Engineer: How does a nanobody grip a surface where greasy side chains sit among acids and hydroxyls? It has to cover the former without stranding the latter, and that is the problem at this site on an ArsR family transcriptional regulator.

The target sequence is: MIVVPDKTMKLKYSIIGAGSRILKELDTPQTVSSLWEKVRHSDEVGTFDKYVLILDFLYALGLIEFKEGLLKKVNKNDKEGQMR

The starting nanobody is: EVQLVESGGGLVQPGGSLRLSCAASGFTISSAIMAWFRQAPGKEREFVAESGSGGPPYYGASVVGRFTMSRDDSKNTVYLQMNSLRAEDTAVYYCAALKRRRRILFELYWGQGTLVTVSS

Here is the predicted structure of the unmutated complex.
């Protein structure tokens, strides 16, 4: 059984919510700064420091990749734009 | 140890120019995304410019056409040429580096900042 204190739940929503927002805005390959400018107004993302940590989190989960200077969603169906 | 040291800030009149420098040590800037941010009193840190290796710089909308970011790999230094300065450009300017790591995407480093004051 996993103990789930209020602090742990708050952290989870902060990172997961921000990650979902970032993935939504990463609809086409783009630079770190281009994506930042799209998400910087979100309270869930907050600061550039947190944004970079969230990118690291999404990368560790295999949800994004960074190639040729651009961030890109990882799509399981081989064809971009078919993610649900 | 990674270090970023900004210099070149100061007091300048509106319409004037300044050139900021950011000297990096502990890594090679050619392998990193380098950026400038600024923070005015009471405001959040604002993106100014980004330069990755190989491509042209990307600029924030408030500075495009007035600021130019450049790199000198031989000196491991990035620059921000600021022209046509305005009062609203008054801020502490920070150099940032996003260093690629083997097991994570980026490790972010900040300099300590250099103050630019635009005042008549």
């Amino acid at each position: 059984m996993i103990v789930v204190p209020d602090k742990t739940m708050k952290l989870k929503y902060s990172i997961i919510g921000a990650g979902s927002r970032i993935l939504k805005e990463l609809d086409t390959p783009q630079t770190v700064s281009s994506l930042w400018e799209k998400v910087r107004h979100s309270d869930e993302v907050g600061t550039f420091d947190k944004y970079v940590l969230i990118l690291d989190f999404l990368y560790a989960l295999g949800l994004i990749e960074f190639k040729e200077g651009l961030l890109k969603k990882v799509n399981k169906n081989d064809k971009e734009g078919q993610m649900r | 140890e990674v270090q970023l040291v900004e210099s070149g800030g100061g007091l300048v009149q509106p319409g004037g120019s300044l050139r900021l420098s950011c000297a990096a040590s502990g890594f090679t800037i050619s392998s990193a995304i380098m950026a400038w941010f600024r923070q005015a009193p009471g405001k959040e840190r604002e993106f100014v410019a980004e330069s990755g290796s190989g491509g042209p710089p990307y600029y924030g909308a408030s500075v495009v056409g007035r600021f130019t970011m450049s790199r000198d790999d031989s000196k491991n230094t990035v620059y921000l040429q600021m022209n046509s300065l305005r009062a609203e450009d008054t801020a502490v300017y920070y150099c940032a580096a996003l260093k690629r790591r083997r097991r994570i995407l980026f490790e972010l480093y900040w300099g300590q900042g250099t103050l630019v004051t635009v005042s008549s």

Analyst: Numbering runs sequentially along each chain, with no antibody scheme. All structures and outcomes here are inferred from a model's predictions, and none is measured.

At the start, the binder's CDR3 lies across the target's Val32, Phe48, Val52, Asp56, Tyr59 and Phe66. CDR2 meets the target's Ser33 and Ser34, while the framework's Phe37 and Trp110 rest on the target's Phe48.

Engineer: The first step changes leucine 105 to phenylalanine, in CDR3. What happens?

Analyst: The variant is predicted to bind more weakly, so the starting design remains the running best. Leu105 lies against the target's Asp56, Tyr59 and Phe66, and its backbone hydrogen-bonds to Asp56. The ring also reaches the target's Leu55, Ile64, Glu65 and Leu71, but the hydrogen bond disappears. Its bulk may push the backbone out of position.

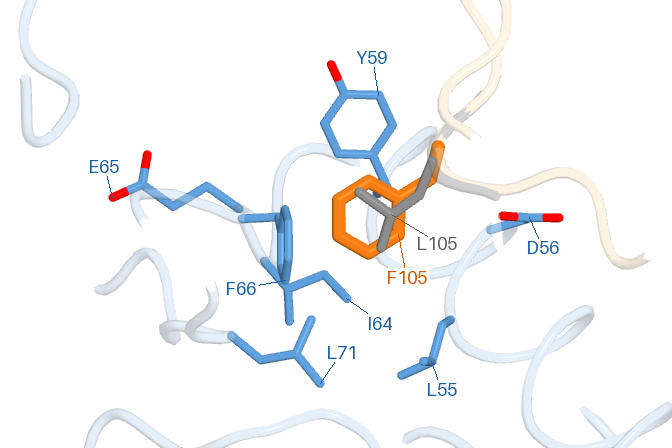
Leucine 105 to phenylalanine, with the old side chain gray, the new one orange and target residues, including Asp56, Tyr59 and Phe66, blue. Here and below, any dashes link polar atoms that lie close in one sampled model; only those that persist from model to model count as bonds in the text.

Engineer: What about isoleucine 33 to leucine, in CDR1, with phenylalanine 106 to methionine, in CDR3?

Analyst: That is a far poorer predicted binder, and both are dropped. Ile33 touches the target's Phe66. Phe106 contacts the target's Val32 and Phe66 and makes a backbone hydrogen bond to Asp56. The variant has no reliable placement, so its contacts are unknown. Flexible methionine may replace a flat ring badly, but either substitution could be responsible.

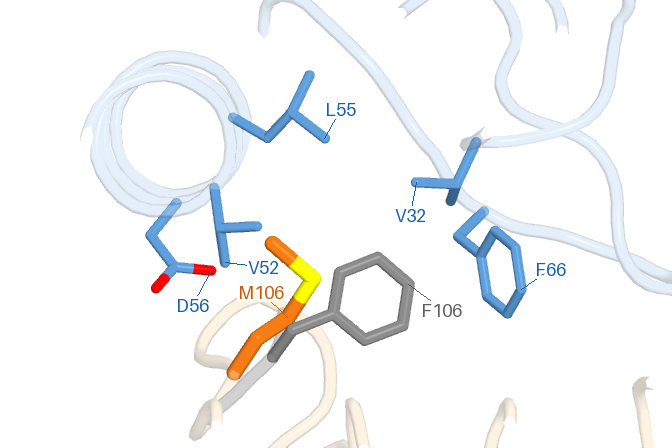
Phenylalanine 106 to methionine, overlaid on the earlier pose near the target's Val32, Asp56 and Phe66.

Engineer: And glutamate 50 to asparagine, in CDR2, with leucine 105 to isoleucine?

Analyst: By the model, it is much less likely to bind, and neither is kept. Glu50 hydrogen-bonds to both the side chain and backbone of the target's Ser33, while the variant cannot be positioned with confidence. Asparagine is shorter and uncharged, and isoleucine branches beside the backbone that bonds to the target's Asp56. Either might disturb a polar anchor.

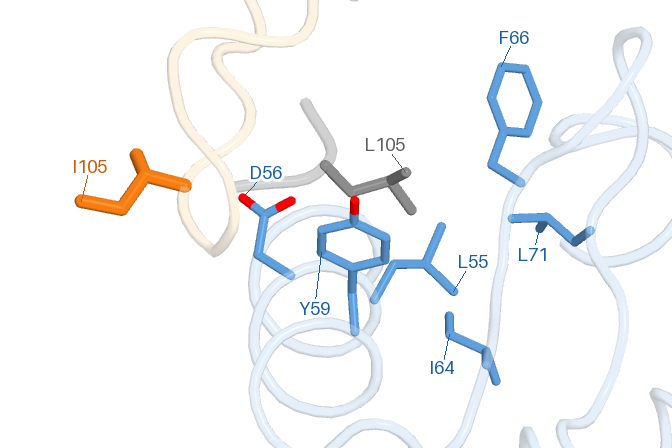
Leucine 105 to isoleucine, overlaid on the earlier pose by the target's Asp56, Tyr59 and Phe66.

Engineer: How does tyrosine 58 to phenylalanine, in CDR2, fare with arginine 103 to serine, in CDR3?

Analyst: Predicted binding is about the same, and the running best stays. Phe58 covers the target's Ser33 and Ser34 just as the tyrosine does, suggesting the hydroxyl adds little. Arg103 only grazes the target's Tyr59, and serine makes no lasting contact.

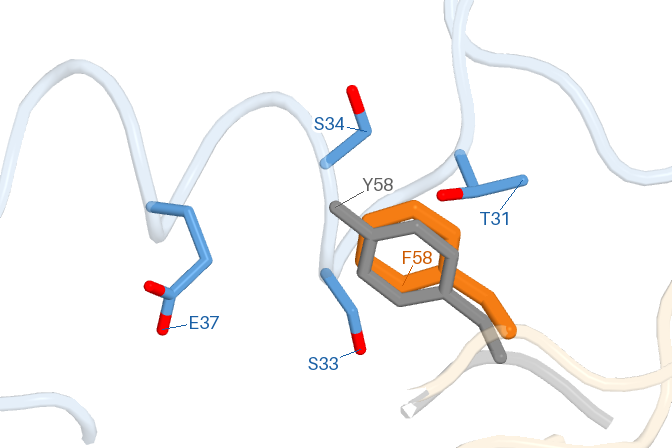
Tyrosine 58 to phenylalanine beside the target's Thr31, Ser33, Ser34 and Glu37.

Engineer: Suppose we change leucine 105 to threonine and phenylalanine 106 to tyrosine.

Analyst: The predicted effect is strongly negative, so both are discarded. The original pair covers the target's Val32, Tyr59 and Phe66 while bonding to Asp56, but the new pair yields no dependable complex. Each substitution brings a hydroxyl to a largely nonpolar patch, where burying it could be costly. Their shares cannot be separated.

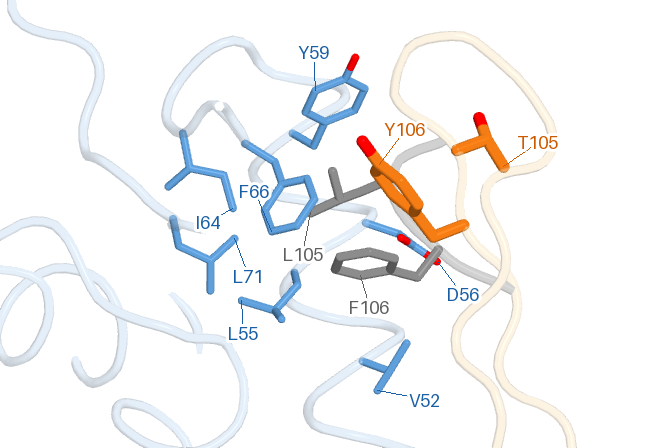
Phenylalanine 106 to tyrosine and leucine 105 to threonine, overlaid on the earlier pose near the target's Asp56, Tyr59 and Phe66.

Engineer: What comes of glycine 55 to arginine, in CDR2, with arginine 102 to proline, in CDR3?

Analyst: This design is predicted to bind more tightly and becomes the running best, carrying both forward. Gly55 has no regular contact, whereas arginine's long side chain reaches the target's Leu70. Neither residue at 102 holds on to the target, though proline may stiffen the loop. The gain could come from either change.

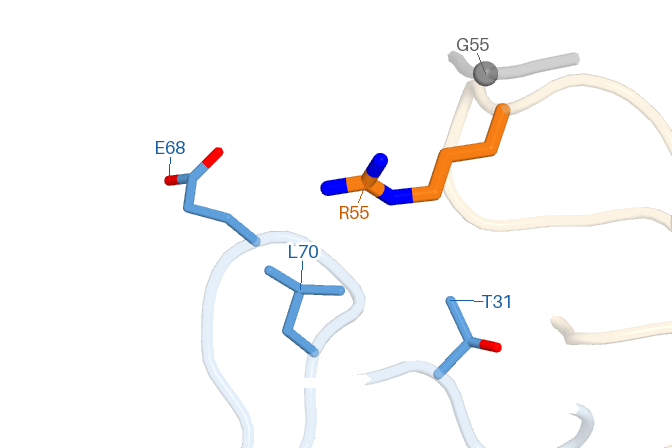
Glycine 55 to arginine near the target's Thr31, Glu68 and Leu70.

Engineer: From there, what about glutamate 50 to leucine and, in CDR3, arginine 100 to leucine?

Analyst: It is predicted to bind far more weakly, and the running best is unchanged. Glu50 bonds to the target's Ser33, Arg100 leans on the target's Phe66, and the model finds no convincing arrangement once both are replaced. Leucine's side chain cannot hydrogen-bond, which is a plausible cause, but the loss of Arg100 may matter too.

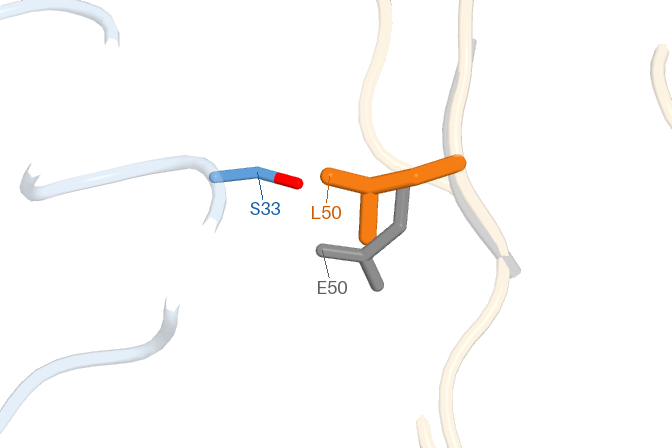
Glutamate 50 to leucine, overlaid on the earlier pose at the target's Ser33.

Engineer: What does isoleucine 33 to valine do alone?

Analyst: It gives a better predicted binder, and Val33 joins the running best. In the preceding design, Ile33 has come to rest on the target's Val32, while valine meets the target's Phe66 instead. It keeps the branched, nonpolar shape with one carbon fewer, which may let it settle more comfortably against that ring.

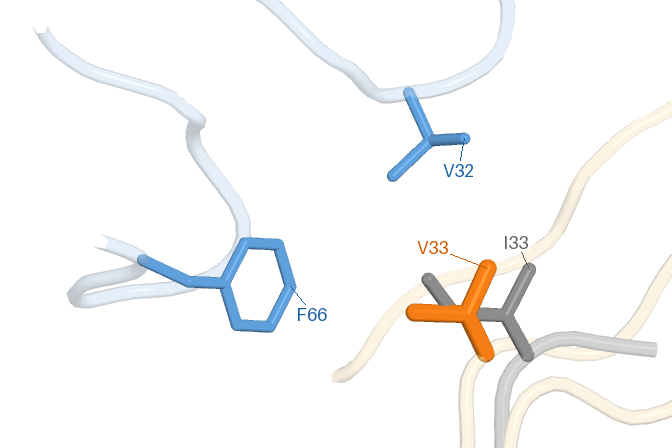
Isoleucine 33 to valine beside the target's Val32 and Phe66.

Engineer: How about glycine 52 to tyrosine, in CDR2, and lysine 99 to glutamate, in CDR3?

Analyst: The predicted effect is positive, and both enter the running best. Where glycine offers no steady contact, Tyr52 lies against the target's Phe66, Glu68 and Gly69. Elsewhere, the binder's Leu98 leaves the target's Val52, and Trp110 stops packing against the target's Asp49. Position 99 stays off the interface either way. The new ring is an appealing explanation, but the charge reversal could also contribute.

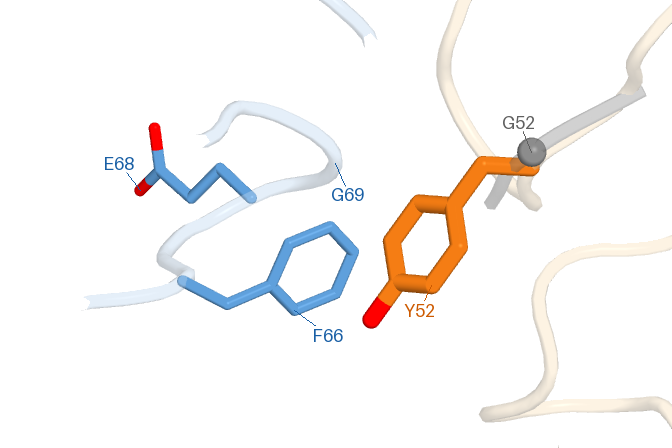
Glycine 52 to tyrosine against the target's Phe66, Glu68 and Gly69.

Engineer: And leucine 98 to phenylalanine, in CDR3?

Analyst: The model makes this much less likely to bind, so leucine stays. Leu98 touches the target's Phe48, and the ring adds Val32 and Val52. Meanwhile the binder's Leu105 gains the target's Leu55, and Ile104 loses the target's Asp56. These contacts do not account for so large a drop, though crowding is possible.

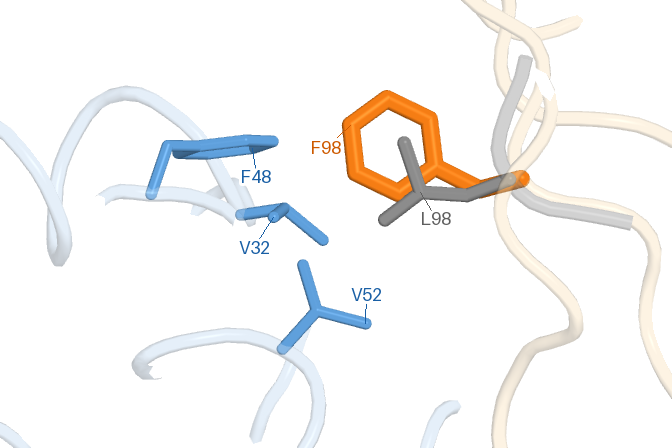
Leucine 98 to phenylalanine among the target's Val32, Phe48 and Val52.

Engineer: What if we pair arginine 55 to tryptophan with phenylalanine 106 to tyrosine?

Analyst: Predicted binding is much weaker, and neither is retained. Arg55 by now lies along the target's Gly69 and Leu70, and Phe106 still meets the target's Val32 and Phe66. The variant's position is too uncertain to read. Tyr106 again accompanies a large loss, hinting that its hydroxyl fits poorly, although bulky tryptophan is also a suspect.

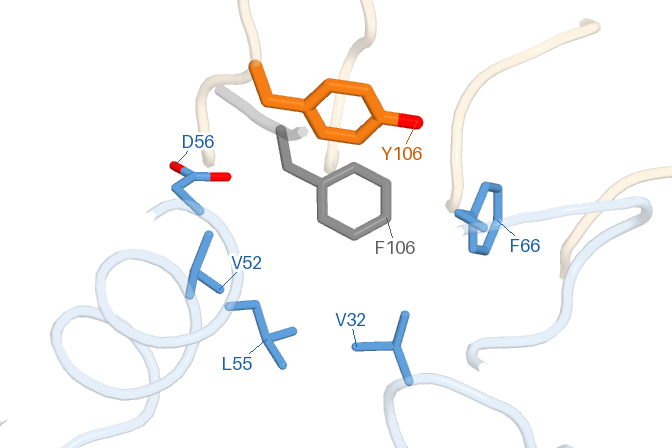
Phenylalanine 106 to tyrosine, overlaid on the earlier pose near the target's Val32, Leu55 and Phe66.

Engineer: What about phenylalanine 106 to glycine by itself?

Analyst: That is a much poorer predicted binder, so Phe106 remains. No trustworthy binding geometry survives, and here a single substitution is responsible. Glycine could in principle keep the backbone bond to the target's Asp56, but it leaves nothing to cover Val32 and Phe66 and loosens the loop. The ring probably provides both packing and shape.

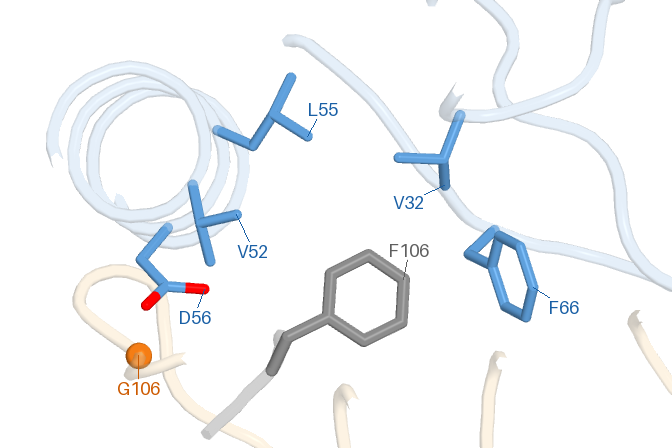
Phenylalanine 106 to glycine, overlaid on the earlier pose near the target's Val32, Asp56 and Phe66.

Engineer: And arginine 103 to glycine?

Analyst: The predicted effect is essentially neutral, and the running best keeps its arginine. The faint contact with the target's Tyr59 goes, so it seems dispensable. The binder's Leu105 picks up the target's Leu55 as Ile104 leaves the target's Asp56. The same shift occurs with Phe98, making it an unlikely cause of that loss.

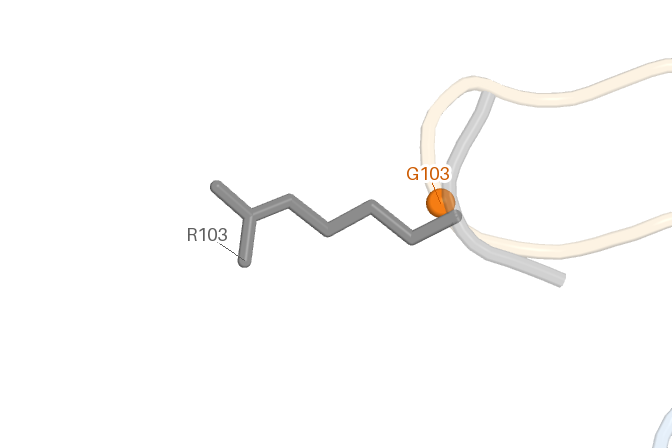
Arginine 103 to glycine, with no target residue near enough to be drawn.

Engineer: How do arginine 55 to tyrosine and phenylalanine 106 to lysine fare together?

Analyst: The design is far less likely to bind, by the model, and is set aside. No credible pose replaces the old contacts with the target's Gly69, Leu70, Val32 and Phe66. Although the target's Asp56 is nearby, lysine would put a charge among nonpolar groups. That fits the other losses at 106, but Tyr55 may share the blame.

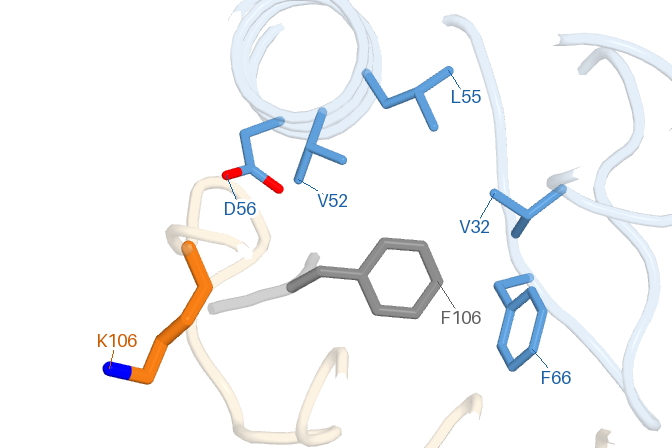
Phenylalanine 106 to lysine, overlaid on the earlier pose by the target's Val32, Asp56 and Phe66.

Engineer: What about valine 33 to phenylalanine with arginine 55 to tyrosine?

Analyst: The predicted effect is large and negative, so both are rejected. Phe33 touches the target's Val32 in place of Phe66. Tyr55 trades the target's Gly69 and Leu70 for Glu68, hydrogen-bonding to its backbone. The binder's Tyr52 loses Glu68, while Leu98 regains the target's Val52. The new rings may crowd this edge, and the added hydrogen bond does not rescue the pair.

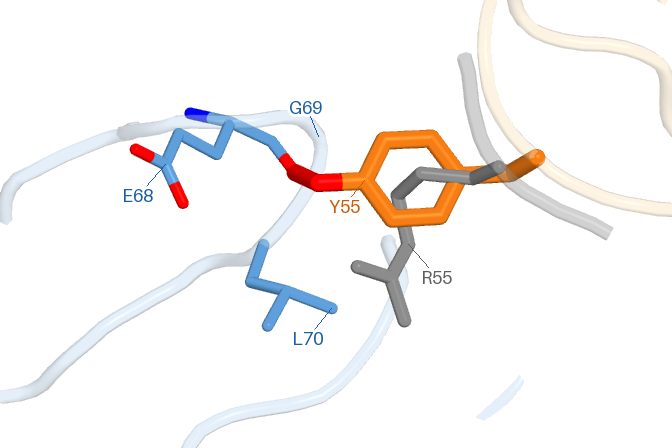
Arginine 55 to tyrosine beside the target's Glu68, Gly69 and Leu70.

Engineer: And tyrosine 52 to phenylalanine with arginine 103 to glycine?

Analyst: It is about as good a predicted binder, and the running best stands. Phe52 keeps the contacts with the target's Phe66, Glu68 and Gly69, suggesting the hydroxyl is optional. Gly103 again lets go of the target's Tyr59, with the same small shift at the binder's Ile104 and Leu105.

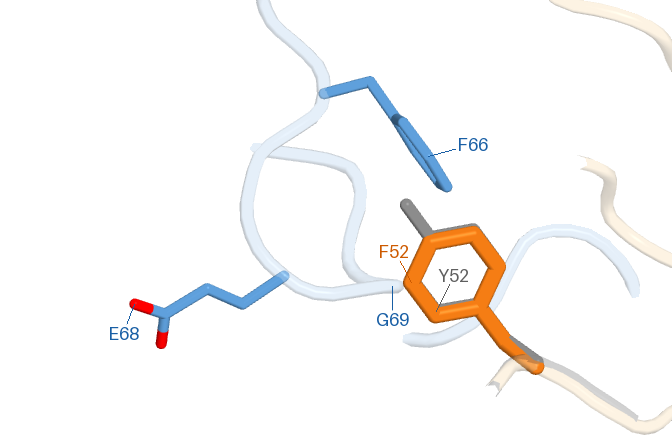
Tyrosine 52 to phenylalanine against the target's Phe66, Glu68 and Gly69.

Engineer: Which design is best overall?

Analyst: The one carrying Val33, Tyr52, Arg55, Glu99 and Pro102. It is predicted to bind far more tightly than the start, with a confidently modelled interface.

Its sequence is: EVQLVESGGGLVQPGGSLRLSCAASGFTISSAVMAWFRQAPGKEREFVAESYSGRPPYYGASVVGRFTMSRDDSKNTVYLQMNSLRAEDTAVYYCAALERRPRILFELYWGQGTLVTVSS

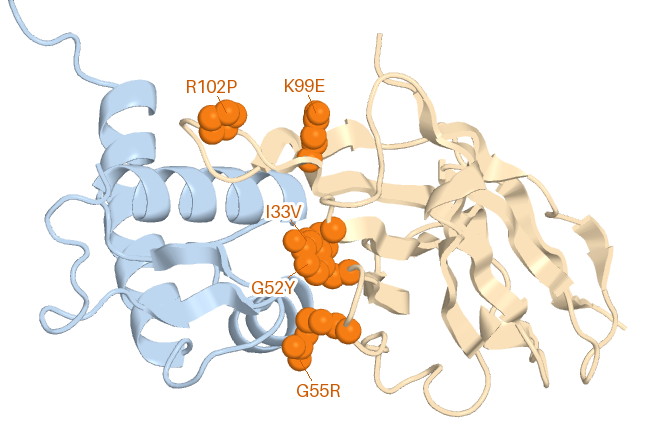
The final complex, with the target pale blue, the binder pale orange and side chains that differ from the start as orange spheres.

Engineer: So what does this target want from a binder?

Analyst: The predictions favor well-fitted nonpolar packing around a few hydrogen bonds. At the center, the binder's Leu105 and Phe106 cover the target's Val32, Tyr59 and Phe66 while their backbone bonds to Asp56. The binder's Glu50 bonds to the target's Ser33 and looks worth keeping, though it is never changed alone. Leucine at 98 suits the target's Phe48, alongside the binder's Phe37, Leu108 and Trp110, which are untested.

Around the target's Phe66 and the following loop, the favored design has a small valine at 33, an aromatic ring at 52 and arginine at 55, the latter two arriving with partner substitutions. Position 103 appears tolerant, as does removing the hydroxyl at 52 or 58. The predictions argue against replacing Phe106, putting rings at 55, or enlarging 98 and 105 to phenylalanine, where touching more of the target still gives a poorer predicted binder.